The target is a hemerythrin domain-containing protein from Nannocystis.

Target sequence: MASIVDHLREEHERLRHSVRCLYSIAAGVDPQQQFYQLLCQYTAYARAEERILYSYMLHVRHLRERAVQGLEEHEQLDALFCRAEQTPCGCARWNATVRQLCERMSRHLREEERSLFELARTALTGQEAAGLGICFVAERTRVYRDLVHLKETTGPNPR

Starting minibinder sequence: NNEEKLKEVIDLYKETLKLLEDSKIPEEEKEEMHKTITDNYFGSLPDVEKLPLRTLTVMMMALEALKQEVIEKDQ

However plausible they seem, all the structures and binding effects described here are computed, not measured.

## Variant 1: D39L/R54W

D39L/R54W is expected to reduce affinity sharply relative to the starting design, which is the incumbent, or best design so far. Binder D39, in helix 2, only grazes target M1, while R54, in helix 3, packs against target Y56. Tryptophan could in principle stack on tyrosine, but it is rigid and lacks arginine's charge. The variant has no reliable modelled pose, so its contacts are unknown.

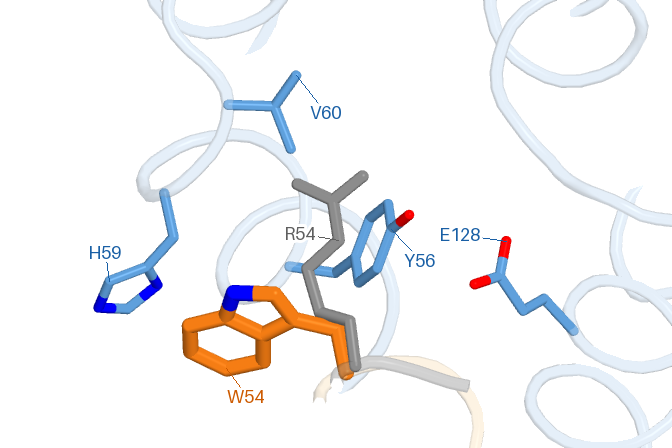
R54W, overlaid on the earlier pose near target Y56, H59, V60 and E128, with the old side chain gray, the new one orange and target residues blue. The close-ups each come from a single predicted structure, whose polar contacts are dashed; the description keeps to bonds found in a majority of the models.

## Variant 2: D39E/L66R

With D39E/L66R, predicted affinity falls steeply, and no clear pose emerges. The binder's acid at 39 merely lengthens, but L66, in helix 3, had rested against target I134. Putting a charge beside that hydrophobic side chain is the likelier problem.

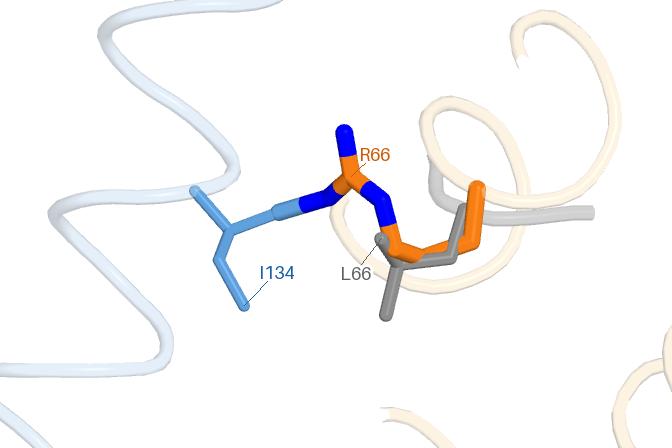
L66R beside target I134.

## Variant 3: Y41Q/M59N/A62Y

Y41Q/M59N/A62Y is computed to be highly unfavorable. In the incumbent, Y41 brushes target Q127, M59 has no consistent partner, and A62 sits against target G131 and I134. Alanine facing glycine lets helices approach closely, so tyrosine may not fit, though the uncertain pose leaves this unconfirmed.

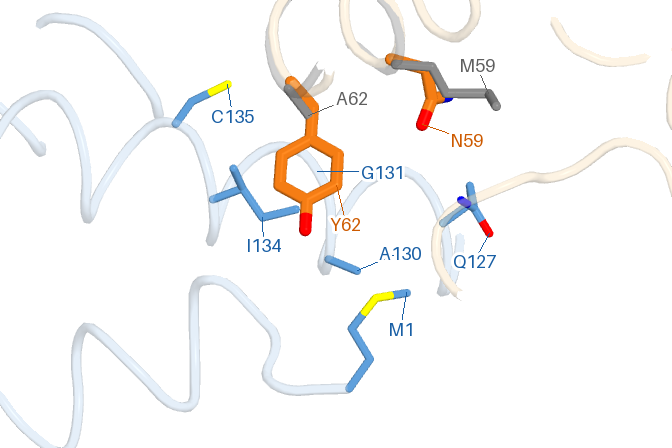
A62Y and M59N, overlaid on the earlier pose near target Q127, G131 and I134.

## Variant 4: N40E/L66A

The N40E/L66A variant is expected to be a much weaker binder. Both original residues pack against target I134. Glutamate brings a charge to that nonpolar surface and alanine offers it less cover, either of which might explain why the model finds no convincing pose.

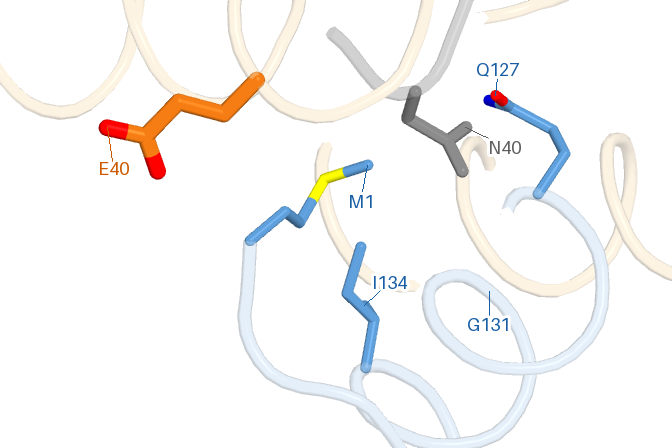
N40E, overlaid on the earlier pose near target M1, Q127, G131 and I134.

## Variant 5: L45F/L66F

Predicted affinity is far lower for L45F/L66F. The binder's loop residue L45 lies against target Q127, and L66 against target I134. Phenylalanine keeps both positions hydrophobic, yet the variant cannot be placed reliably, suggesting that shape matters at one or both.

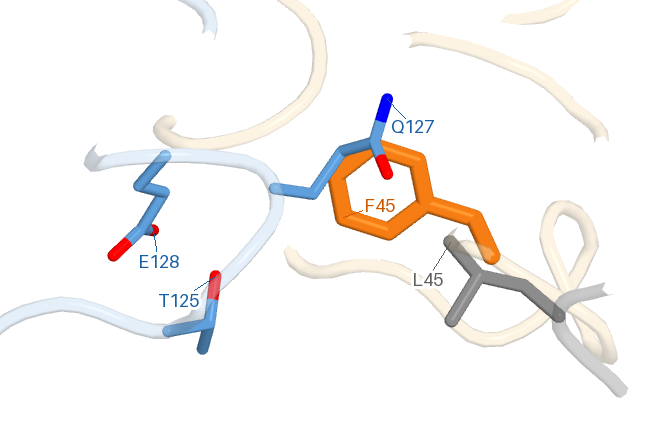
L45F, overlaid on the earlier pose near target T125, Q127 and E128.

## Variant 6: T36L/D39N/M59F

T36L/D39N/M59F is computed to be unfavorable, though less so than the preceding variants. Binder T36, in helix 2, skims target I134, D39 skims target M1, and M59 has no regular contact. With little to lose at these positions and no trustworthy new pose, the contacts do not explain the decline.

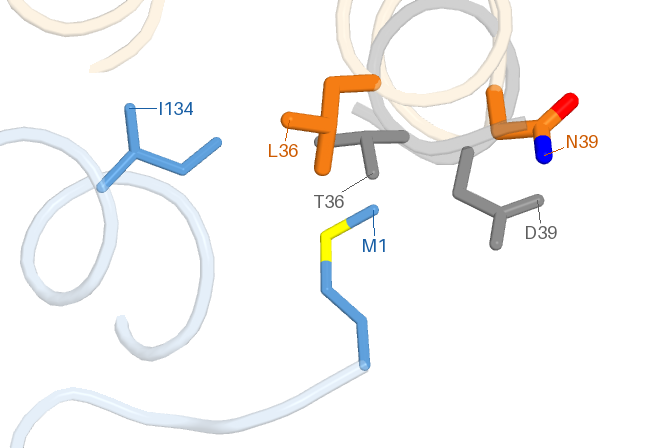
D39N and T36L with target M1 and I134.

## Variant 7: D39F/M59L

Predicted affinity drops substantially with D39F/M59L. Phenylalanine might seem a better neighbor than aspartate for target M1, and leucine is a conservative substitute for the binder's largely unengaged M59. The pose nevertheless becomes uncertain, for reasons the old contacts do not reveal.

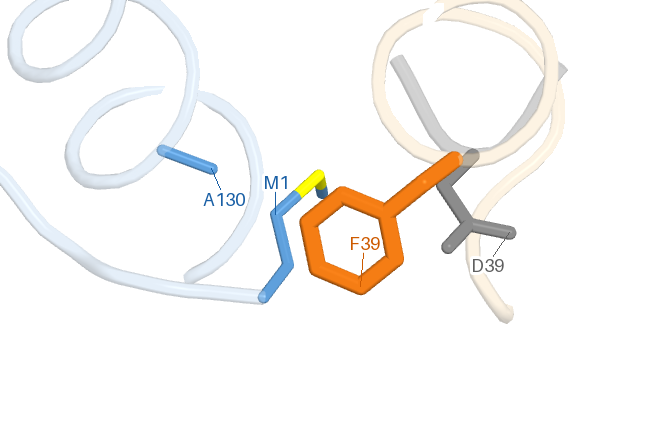
D39F, overlaid on the earlier pose near target M1 and A130.

## Variant 8: R54D/V58I

R54D/V58I is expected to reduce affinity greatly, and it yields no dependable pose. Binder V58, in helix 3, packs against target E128, G131 and L132, and isoleucine adds just one carbon. R54D is more drastic: it shortens the side chain that reached target Y56 and reverses its charge near the acidic E128, making it the more probable cause.

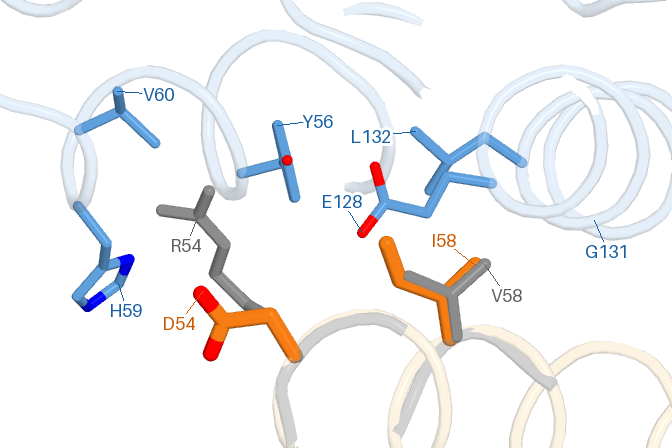
V58I and R54D, overlaid on the earlier pose near target Y56, E128, G131 and L132.

## Variant 9: D39N/T55N

The D39N/T55N pair is computed to be strongly unfavorable. Unlike the peripheral D39, binder T55 in helix 3 both packs against and hydrogen-bonds to target E128. Asparagine can also donate a hydrogen bond, but with a different reach and without threonine's methyl group. That mismatch may underlie the poorly defined pose.

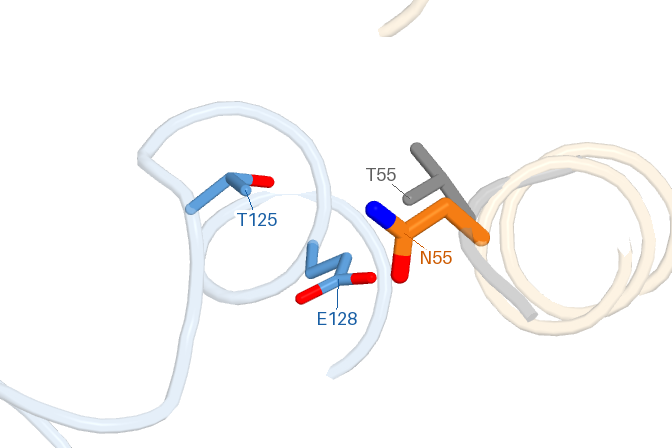
T55N, overlaid on the earlier pose near target T125 and E128.

## Variant 10: D39L/A62V/L66M

D39L/A62V/L66M is expected to be a far weaker binder. All the new side chains are hydrophobic, but none has contacts that can be modelled with confidence. Valine's branching may crowd the space that binder A62 occupies against target G131 and I134, although the other replacements could also contribute.

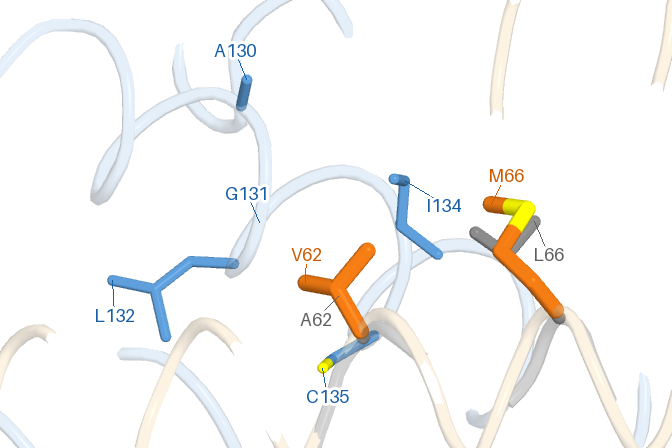
A62V and L66M, overlaid on the earlier pose near target G131, I134 and C135.

## Variant 11: Y41P/L66M

For Y41P/L66M, predicted affinity is lower. This variant does have a credible pose: binder M66 packs against target I134 as leucine did, and P41 grazes target Q127 as tyrosine did. These contacts do not account for the loss. Proline, which lacks a backbone NH, may disturb helix 2.

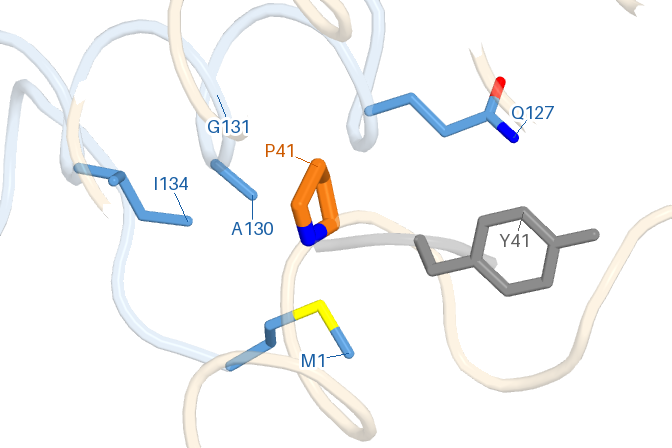
Y41P, with the old binder overlaid on the new pose, near target Q127, A130 and I134.

## Variant 12: D39K/R54S/A62F

Predicted affinity falls a long way with D39K/R54S/A62F, and the pose is unresolved. Besides reversing the binder's charge near target M1, the variant removes the long side chain that met target Y56 and puts a ring in alanine's place opposite target G131. Both lost packing and crowding are plausible.

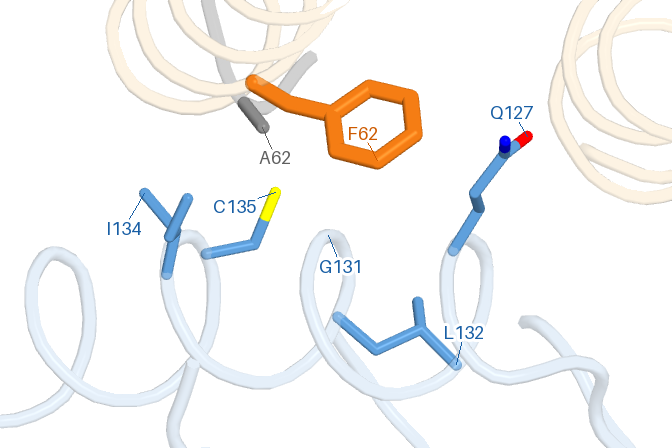
A62F with target G131, L132, I134 and C135.

## Variant 13: D39E/R54K/D74S

D39E/R54K/D74S is computed to be very unfavorable, despite its mild chemistry. Binder D74, late in helix 3, has no lasting target contact, and D39 has very little. Lysine keeps the charge at 54 but lacks the flat guanidinium group that may suit target Y56. Without a firm pose, that explanation is tentative.

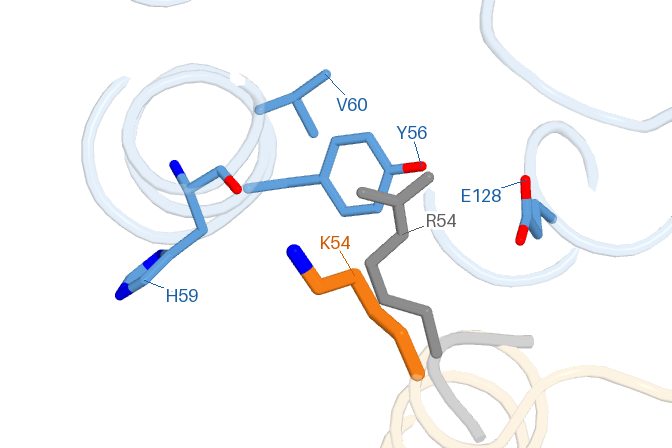
R54K, overlaid on the earlier pose near target Y56, H59, V60 and E128.

## Variant 14: L45M/L66A

L45M/L66A is expected to reduce affinity considerably. A more flexible side chain replaces the leucine against target Q127, and a much shorter one replaces the leucine against target I134. Looser packing could explain why no pose is well supported. The starting design is still the incumbent.

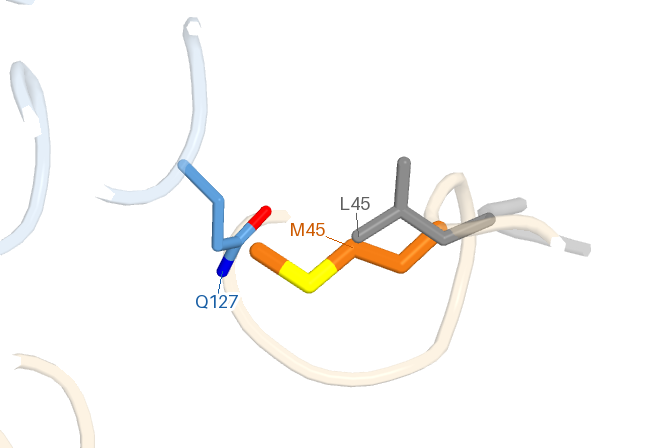
L45M, overlaid on the earlier pose near target Q127.

## Variant 15: D11E/N40Y/V58I

D11E/N40Y/V58I is expected to enhance affinity greatly. Where binder N40 met only target I134, Y40 spreads across target M1, Q127, A130, G131 and I134 and makes a backbone hydrogen bond with Q127. Binder S44 and T55 also gain packing against Q127. The small target residues A130 and G131 probably leave a shallow hollow that suits a flat ring.

Binder I58 keeps valine's partners, and position 11, in helix 1, stays out of the interface. N40Y is therefore the likeliest source of the gain, though it is not tested alone. All three replacements carry forward in the new incumbent.

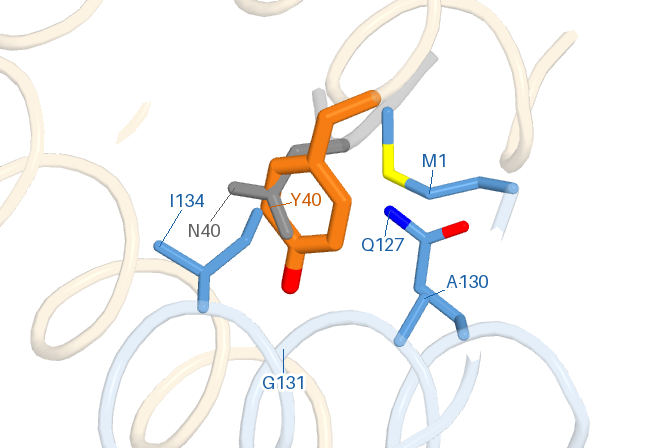
N40Y with target M1, Q127, A130, G131 and I134.

## Variant 16: D39Q/Y41E/E72D

Against this incumbent, D39Q/Y41E/E72D is expected to be a much weaker binder. Binder Q39 now packs against target M1, and T36 against target I134, but E41 loses tyrosine's slight touch on target Q127. In helix 3, binder E72 had formed a salt bridge with target R145, which the shorter aspartate hardly reaches.

Binder Y40, though unchanged, also loses its backbone hydrogen bond with Q127 and its packing on target A130 and G131. These losses appear to outweigh the new contacts.

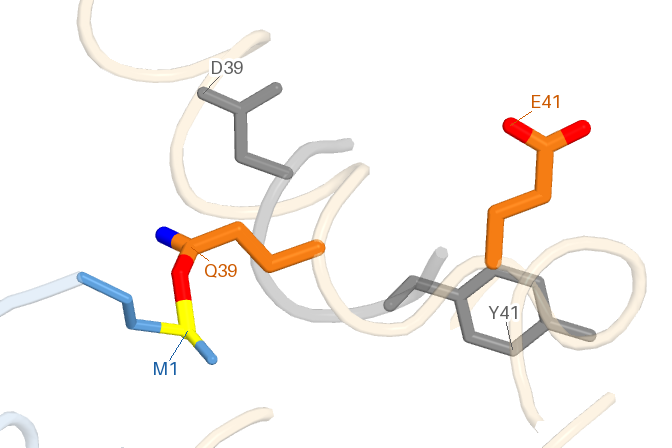
D39Q and Y41E with target M1.

## Variant 17: T36Y/Y41F

Predicted affinity rises with T36Y/Y41F. In the incumbent, binder T36 only brushes target M1, whereas Y36 packs against both M1 and I134. One helical turn from Y40, this ring probably covers more of the same hydrophobic patch. Binder F41 grazes target Q127 just as tyrosine did, so the contacts point to T36Y without isolating it. Both replacements join the incumbent.

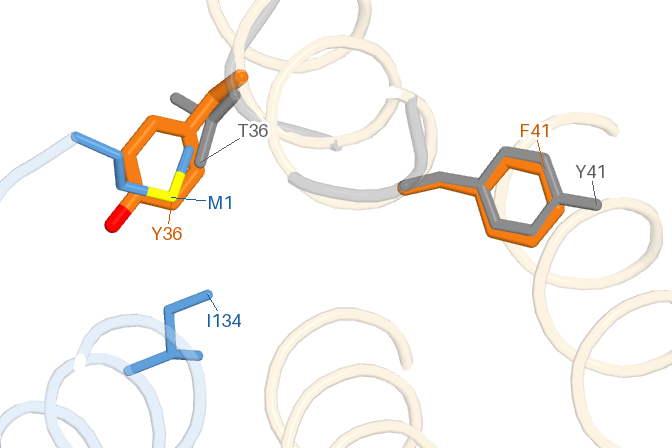
T36Y and Y41F with target M1 and I134.

## Variant 18: Y40E/E72T

With Y40E/E72T, predicted affinity is far lower. Binder E40 still reaches target M1 and I134, but gives up the packing on target Q127, A130 and G131 and the hydrogen bonding with Q127. T72 loses the salt bridge to target R145.

Binder F41 gains packing on I134 and L45 on Q127, while S44 and M59 lose theirs on Q127. The rearrangement suggests that Y40 helps seat its neighbors, but the two replacements' costs cannot be separated. The incumbent stands.

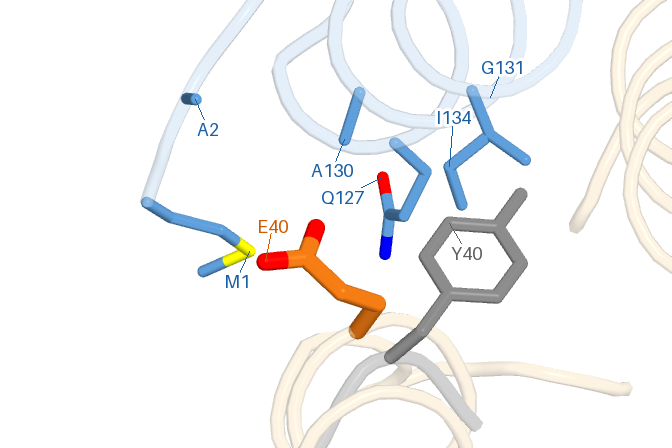
Y40E with target M1, Q127, A130, G131 and I134.

## What the target wants from a binder

The best design overall is variant 17, which carries D11E/T36Y/N40Y/Y41F/V58I. It has a confidently modelled interface and a far higher predicted affinity than the starting design.

Final sequence: NNEEKLKEVIELYKETLKLLEDSKIPEEEKEEMHKYITDYFFGSLPDVEKLPLRTLTIMMMALEALKQEVIEKDQ

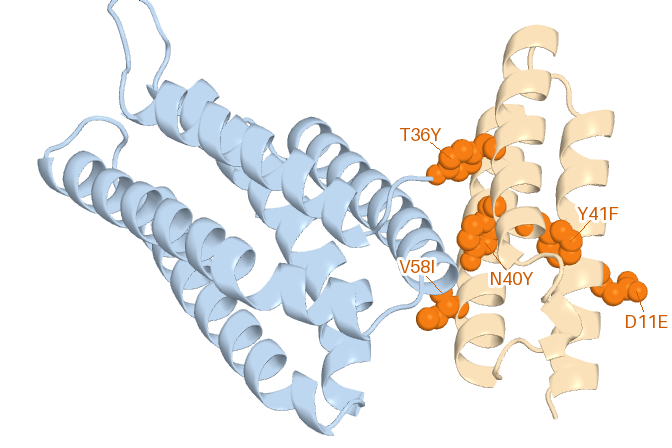
The final complex, with the target pale blue, the binder pale orange and side chains that differ from the start as orange spheres.

The predictions favor covering the target helix around Q127, A130, G131 and I134, together with nearby M1. From the binder's helix 2, tyrosine at 40 appears central, combining broad packing with hydrogen bonding to Q127. Tyrosine at 36 extends the cover over M1 and I134, while S44 packs against Q127 and makes a backbone hydrogen bond with it.

In helix 3, the favored pattern is hydrophobic and closely fitted: I58 against target E128, G131 and L132, M59 against Q127, M61 against C135, a small A62 against G131 and I134, and L66 against I134. Polar residues flank this strip. Binder R54 packs against target Y56 and forms a salt bridge with E128, T55 hydrogen-bonds to E128, and E72 has the length and charge to pair with R145.

The predictions argue against an acid at binder position 40, anything larger than alanine at 62, a shorter side chain at 72, and replacing R54, T55, L45 or L66. Every variant that alters D39 also has lower predicted affinity, although that residue has little contact with the target. Because all replacements come in combinations, and many variants lack a reliable pose, these preferences remain inferences about individual positions.